# Designing a minibinder for an Eggerthellaceae XRE family transcriptional regulator

The surface this binder covers lies on the helices near the C-terminus of an XRE family transcriptional regulator from Eggerthellaceae. It is a strip of aliphatic and aromatic side chains bordered by charged, mostly acidic ones. The 94-residue minibinder meets it mainly with helices 1 and 4. All structures and effects on binding described here come from computation, not experiment.

Target sequence: MSLNNLKSELVRKGIKQKDAAAYMGMTASNFNKKLSEAVPFTVDEIKMLRSRYFPHADLNYLLESDGDVPTERERLHHYAEAIGNELTKDGAKPDPEVDEIVELFHGCAEAYAEREAG

Starting binder: SMLKAIKEILKRIPAALKSDSVEEIAEEAIDILGDALEEEDNEEYAEVFKDLSDFEEQVEAGALSDREIAMALFDILQKIVSVFLRIRRRRRRQ

Predicted complex (target, then binder):
């Protein structure tokens, strides 16, 4: 069992596991064990990871065990993340309407994945 | 508003995928978004407007499956939101 989506997203963003581990106050070995689901991430560790590296990504997608890569589902999650990133360039103020659009794209990603599976 | 229109279109796509009615939503979206982009009359949207026109031609020609229509529409919607946010950011800094 492995957090395949999280691993893939770290690679895509060019985030070295060593650097993420250091940021989170753990060894690279321990971080790798958490990615491989040998040891769970704590809630605080998930919050740190989300806040630092994935503020606009869908956490359920990132933390999915044995997640698939790459698909239209992934593209739609990336569209949502891109919009969120564009918003934060705009002074990092909350914008409920843009936040809703981000969540609608994440929701469409999951609806699209359901249609393909059925 | 532009964002409101995009939000309403996004809400309808999941149901349309299940009912094989994605083409109907695409035709409505083309009209709504085309009108909104013309009203904005901002050159920053020129590339997206061309993409929307190309998309309309592909839909009318029957060249796209429901899946391809949905993904093309998502791509266009994402681009419009991105341009909207860039324009708003530039206006705040001026």
């Amino acid at each position: 069992m492995s957090l395949n989506n999280l691993k893939s997203e770290l690679v895509r963003k060019g985030i070295k596991q060593k650097d993420a581990a250091a940021y989170m106050g753990m060894t690279a070995s321990n971080f790798n064990k958490k990615l491989s689901e040998a040891v769970p991430f704590t809630v605080d560790e998930i919050k740190m990871l989300r806040s630092r590296y994935f503020p606009h990504a869908d956490l359920n997608y990132l933390l999915e065990s044995d997640g698939d890569v790459p698909t239209e589902r992934e593209r739609l999650h990336h569209y949502a993340e891109a919009i969120g990133n564009e918003l934060t360039k705009d002074g990092a103020k909350p914008d409920p309407e843009v936040d809703e659009i981000v969540e609608l794209f994440h929701g469409c990603a999951e609806a699209y994945a359901e249609r393909e599976a059925g | 508003s532009m964002l409101k229109a995009i939000k309403e279109i996004l809400k309808r796509i999941p149901a349309a995928l299940k009912s094989d009615s994605v083409e109907e939503i695409a035709e409505e979206a083309i009209d709504i978004l085309g009108d909104a982009l013309e009203e904005e009359d901002n050159e920053e949207y020129a590339e997206v407007f061309k993409d929307l026109s190309d998309f309309e031609e592909q839909v009318e020609a029957g060249a796209l499956s429901d899946r391809e229509i949905a993904m093309a529409l998502f791509d266009i919607l994402q681009k419009i939101v991105s341009v909207f946010l860039r324009i708003r950011r530039r206006r705040r800094r001026q």

Mutations are always in the binder. Each variant is compared with the parent sequence, meaning the best design up to that point.

## 1. What does R67->L/D75->T do?

Prediction: This variant is expected to be a stronger binder, and it becomes the parent sequence. Both positions are in helix 4. R67 forms salt bridges with the target's E72 and E116 and a hydrogen bond to Y112. Leucine gives these up and rests against Y112, R115 and E116. At binder position 75, threonine keeps aspartate's hydrogen bond to the target's Y79 and adds close contact with that residue. A snugger, less charged surface may suit this region, but neither mutation can be credited alone.

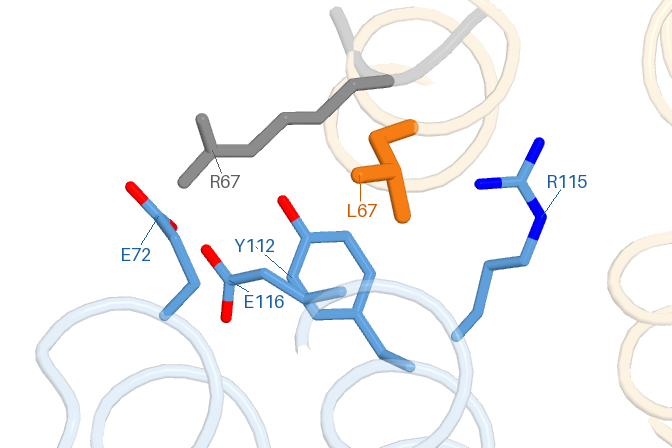
R67->L beside the target's E72, Y112, R115 and E116, with the old side chain gray, the new one orange and target residues blue. In every panel, a dashed line is a polar contact in that particular model; the text follows the consensus of the predictions, so the two can differ.

## 2. How does K4->N/M71->D fare?

Prediction: Predicted affinity is far lower. Position 4, in helix 1, only grazes the target's E97 as either residue. M71, in helix 4, nestles among the target's E72, R75, L76, Y79 and Y112. Aspartate loses that fit and brings a negative charge near E72, while the binder's T75 loses its hydrogen bond to Y79. The methionine's removal is the likelier cause.

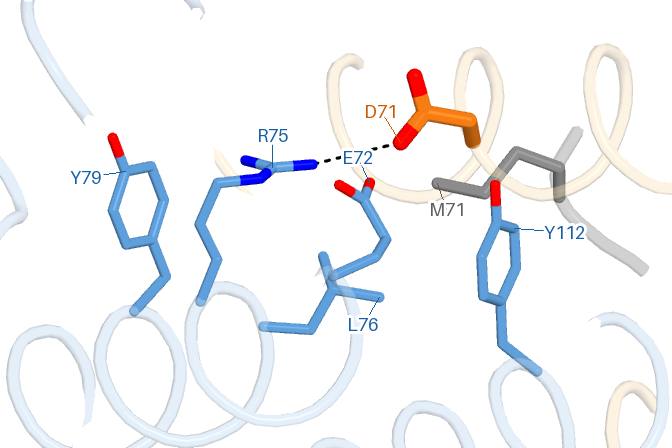
M71->D with the target's E72, R75, L76, Y79 and Y112.

## 3. What happens with T75->E/Q78->N?

Prediction: A weaker binder is expected. In helix 4, the new glutamate still hydrogen-bonds to the target's Y79 and adds a salt bridge to its R75. N78 keeps glutamine's neighbors, the target's Y79, I83 and F105, and adds a hydrogen bond to the Y79 backbone. However, the binder's F74 trades contact with Y79 and F105 for Y112. That disturbed aromatic fit may outweigh the new polar bonds.

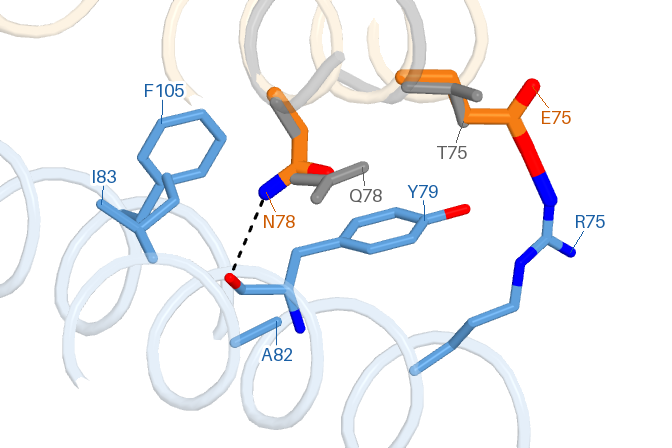
T75->E/Q78->N with the target's R75, Y79, A82, I83 and F105.

## 4. What is the effect of D66->W/V81->Y?

Prediction: The pair gives much lower predicted affinity. Both mutations enlarge helix 4 side chains. D66 only skims the target's R115, whereas tryptophan lies against Y112 and R115. V81 touches the target's I83, but tyrosine reaches L87 and I101 instead. The binder shifts, and its salt bridges from K7 to E97 and K11 to E100 disappear, suggesting that the added bulk does not fit the original arrangement.

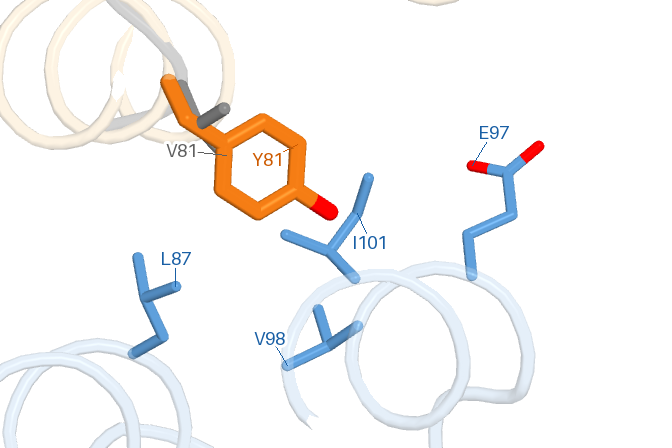
V81->Y with the target's L87, E97, V98 and I101, the old binder overlaid on the new pose.

## 5. What does L3->Y change?

Prediction: The variant is expected to be a much weaker binder. Near the start of helix 1, tyrosine keeps leucine's contacts with the target's E97 and I101 and adds a hydrogen bond to E100. Yet the binder's K7 loses its salt bridge to E97, and K11 its bridge to E100. The larger ring may disturb how the lysines meet this acidic edge.

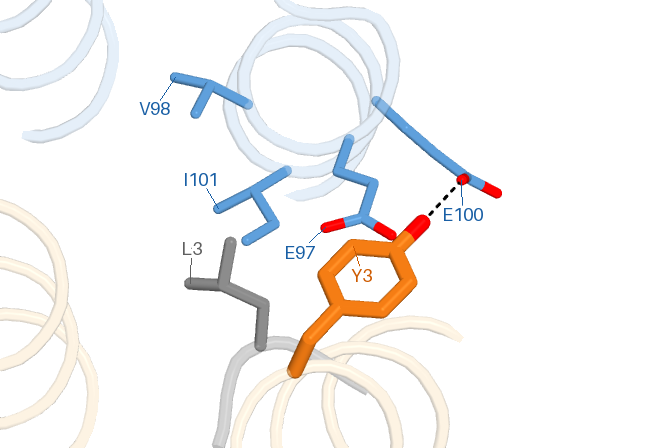
L3->Y with the target's E97, V98, E100 and I101.

## 6. How does D20->Y compare?

Prediction: Here predicted affinity is lower. D20, in a binder loop, forms a salt bridge with the target's R115. Tyrosine lies against that arginine but cannot balance its charge, and the binder's L17 loses side-chain contact with it. An acid appears to be the better partner, even though the binder's D66 now pairs with R115.

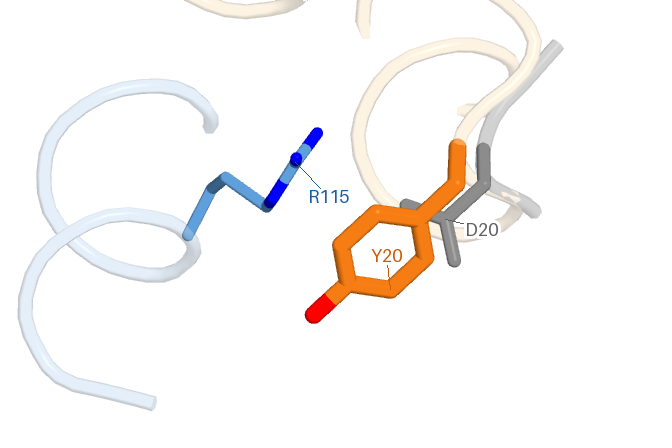
D20->Y beside the target's R115.

## 7. What follows from L10->I/R89->A?

Prediction: Expected affinity is much lower. In helix 1, isoleucine touches the same target residues as leucine, L104 and F105. In helix 4, R89 forms a salt bridge and a backbone hydrogen bond with the target's E86, while alanine makes no lasting contact. That loss is the visible explanation, although isoleucine's different shape could also contribute.

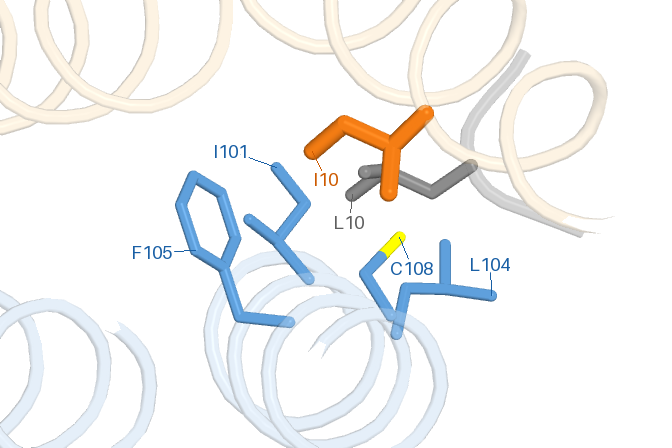
L10->I with the target's I101, L104, F105 and C108.

## 8. What does M71->D/R93->K do?

Prediction: This is expected to be a far weaker binder. Near the end of helix 4, K93 keeps arginine's salt bridge to the target's D90, though with less close contact. D71 now pairs with the target's R75, but again sits near the like-charged E72 and lacks methionine's contacts with L76, Y79 and Y112. Together with variant 2, this suggests that the site needs a nonpolar side chain.

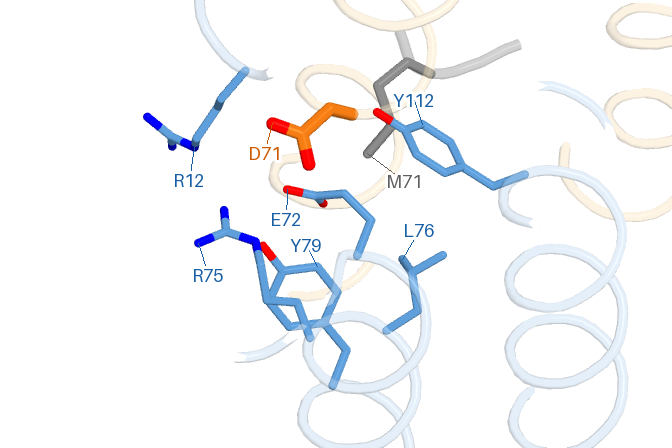
M71->D with the target's R12, E72, R75, L76, Y79 and Y112.

## 9. How does L17->F/R86->E fare?

Prediction: The computed affinity is lower. In helix 1, L17 touches the target's A111 and R115, with a backbone hydrogen bond to the latter. Phenylalanine also reaches L76 and Y112, but that bond goes. In helix 4, the binder's R86 only brushes the target's E86, and its replacement has no stable partner. The binder shifts, and its L67 parts from R115 and E116. Crowding by the ring or extra negative charge facing an acidic surface could be responsible.

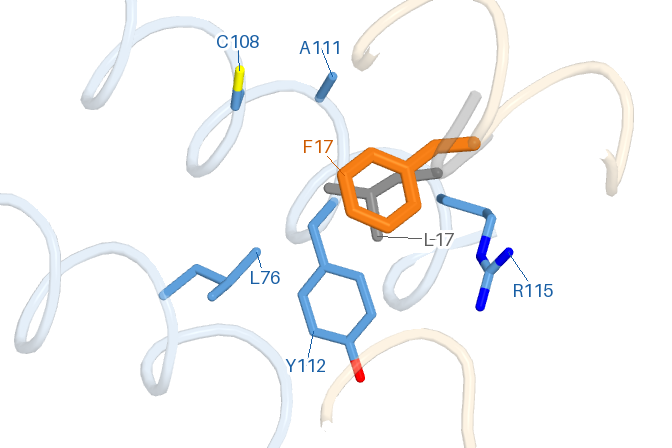
L17->F with the target's L76, C108, A111, Y112 and R115, the old binder overlaid on the new pose.

## 10. What is the effect of R89->E?

Prediction: A much weaker binder is expected. This helix 4 arginine bonds to both the side chain and backbone of the target's E86, despite lying near the target's positive K89. Glutamate finds no lasting partner, and the binder's L85 also loses touch with E86. As with alanine in variant 7, losing the arginine's hold on this acidic patch probably explains the result.

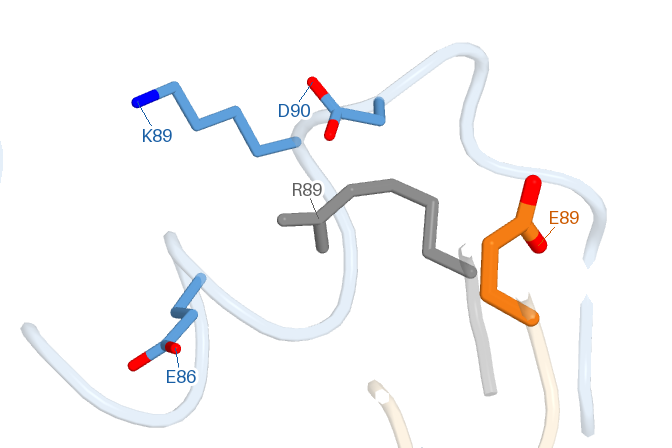
R89->E with the target's E86, K89 and D90.

## 11. What happens with L10->F/Q78->E?

Prediction: Predicted affinity is lower than the parent's. In helix 1, F10 keeps leucine's contacts with the target's L104 and F105 and extends to C108. In helix 4, E78 retains glutamine's neighbors, Y79, I83 and F105, while the binder's F74 loses contact with Y79. Placing a charge among largely nonpolar side chains may be costly, but that cannot be separated from the effect of the larger ring.

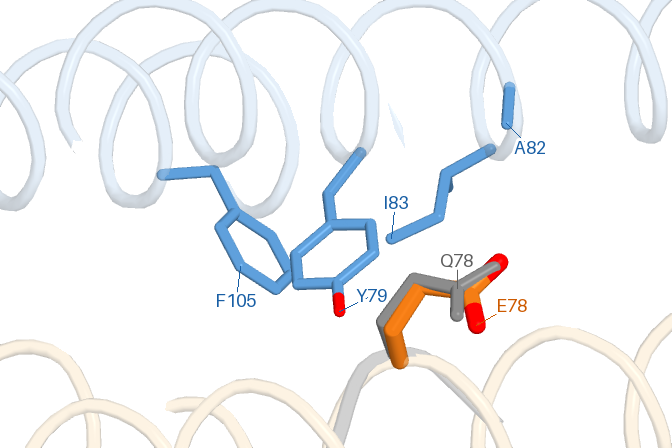
Q78->E with the target's Y79, A82, I83 and F105.

## 12. What does L10->G change?

Prediction: The modelled affinity is far lower. Glycine removes the side chain that rests on the target's L104 and F105, leaving only faint contact with L104 and C108. The binder's K7 and K11 also lose salt bridges to E97 and E100, respectively. A gap in the hydrophobic interface, together with glycine's tendency to destabilize helices, plausibly loosens helix 1.

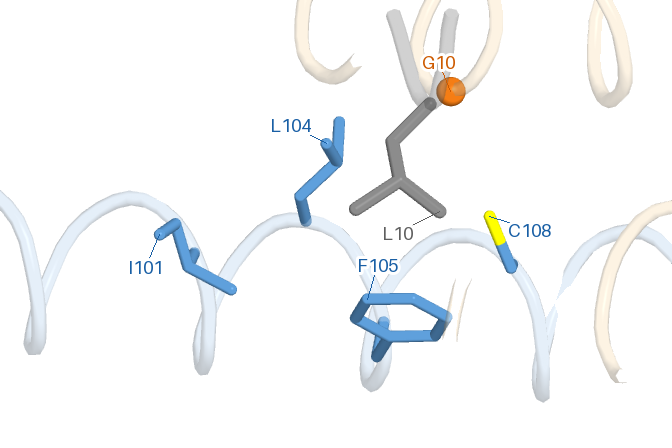
L10->G with the target's I101, L104, F105 and C108.

## 13. How does L10->I/I13->M compare?

Prediction: This variant is expected to bind much more weakly. In helix 1, I10 again retains the target's L104 and F105 as neighbors, and M13 meets C108, which I13 hardly reaches. The binder shifts, separating its L3 from I101 and L17 from A111, and breaking the salt bridge from K11 to E100. Both variants containing I10 fare poorly, hinting that leucine's shape matters, but neither isolates it.

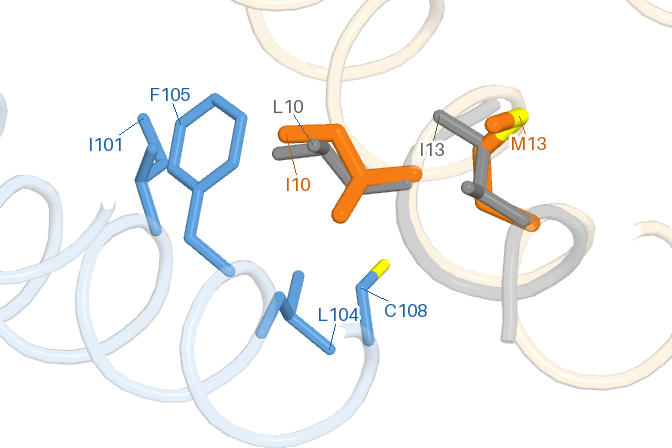
L10->I/I13->M with the target's I101, L104, F105 and C108, the old binder overlaid on the new pose.

## 14. What follows from T75->V?

Prediction: The mutation makes predicted affinity much lower. Valine is close to threonine in shape, and from helix 4 it still touches the target's Y79. It has no hydroxyl, however, so the hydrogen bond to that tyrosine is lost. This close comparison suggests that the bond is important.

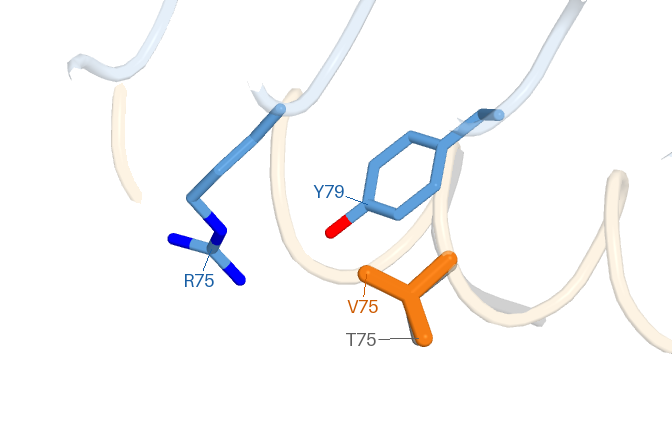
T75->V with the target's R75 and Y79.

## 15. What does K7->R do?

Prediction: Expected affinity is essentially unchanged, and the parent sequence stays. In helix 1, arginine reproduces lysine's salt bridges with the target's E97 and E100 and its contact with L104. Either long, positive side chain seems to suit this spot.

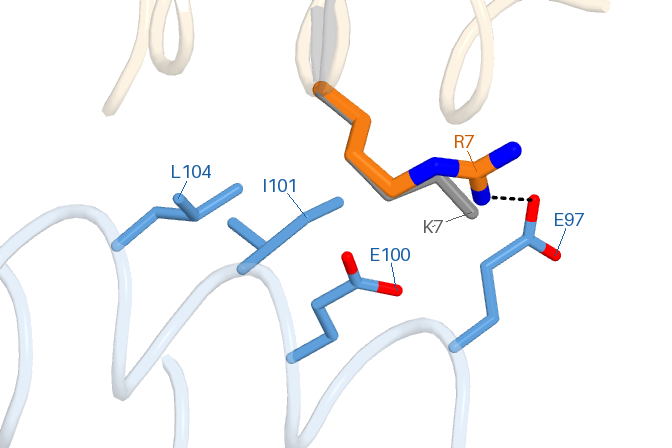
K7->R with the target's E97, E100, I101 and L104.

## 16. How does S82->M fare?

Prediction: This variant is expected to be a stronger binder and becomes the parent sequence. In helix 4, the small serine scarcely reaches the target's E86. Methionine extends across the target's A82, I83 and E86. Its flexible, nonpolar side chain probably covers surface that serine leaves unused.

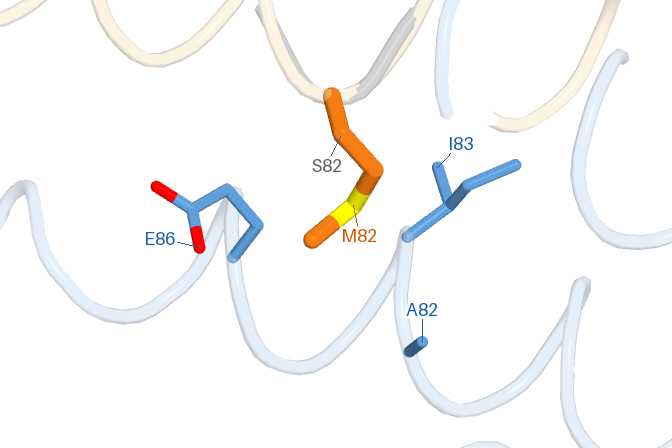
S82->M with the target's A82, I83 and E86.

## What does this target want from a binder?

The best design carries R67->L/D75->T/S82->M, and its predicted affinity is far higher than that of the starting binder.

Final binder: SMLKAIKEILKRIPAALKSDSVEEIAEEAIDILGDALEEEDNEEYAEVFKDLSDFEEQVEAGALSDLEIAMALFTILQKIVMVFLRIRRRRRRQ

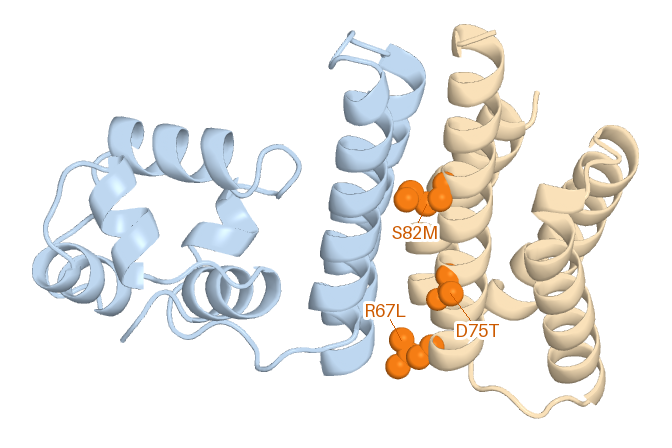
The whole final complex, with the target pale blue, the binder pale orange and side chains that differ from the start as orange spheres.

The predictions favor a closely fitted nonpolar center. The binder's L10 covers the target's L104 and F105, while M71 and F74 meet the region around L76 and Y79. M82 extends this surface over the target's A82 and I83. At binder position 75, they favor threonine, which both touches Y79 and hydrogen-bonds to it. It arrives together with L67, whose separate contribution is unknown.

Around the edges, the predictions favor complementary charges: lysine or arginine at binder position 7 for the target's E97 and E100, arginine at 89 for E86, and aspartate at 20 for R115.

They disfavor glycine at binder position 10, tyrosine at 3 or 20, valine at 75 and glutamate at 89. Combined mutations also caution against aspartate at 71 and against larger rings at 17, 66 or 81. Added bulk appears useful where it fills free space and leaves the neighboring contacts intact.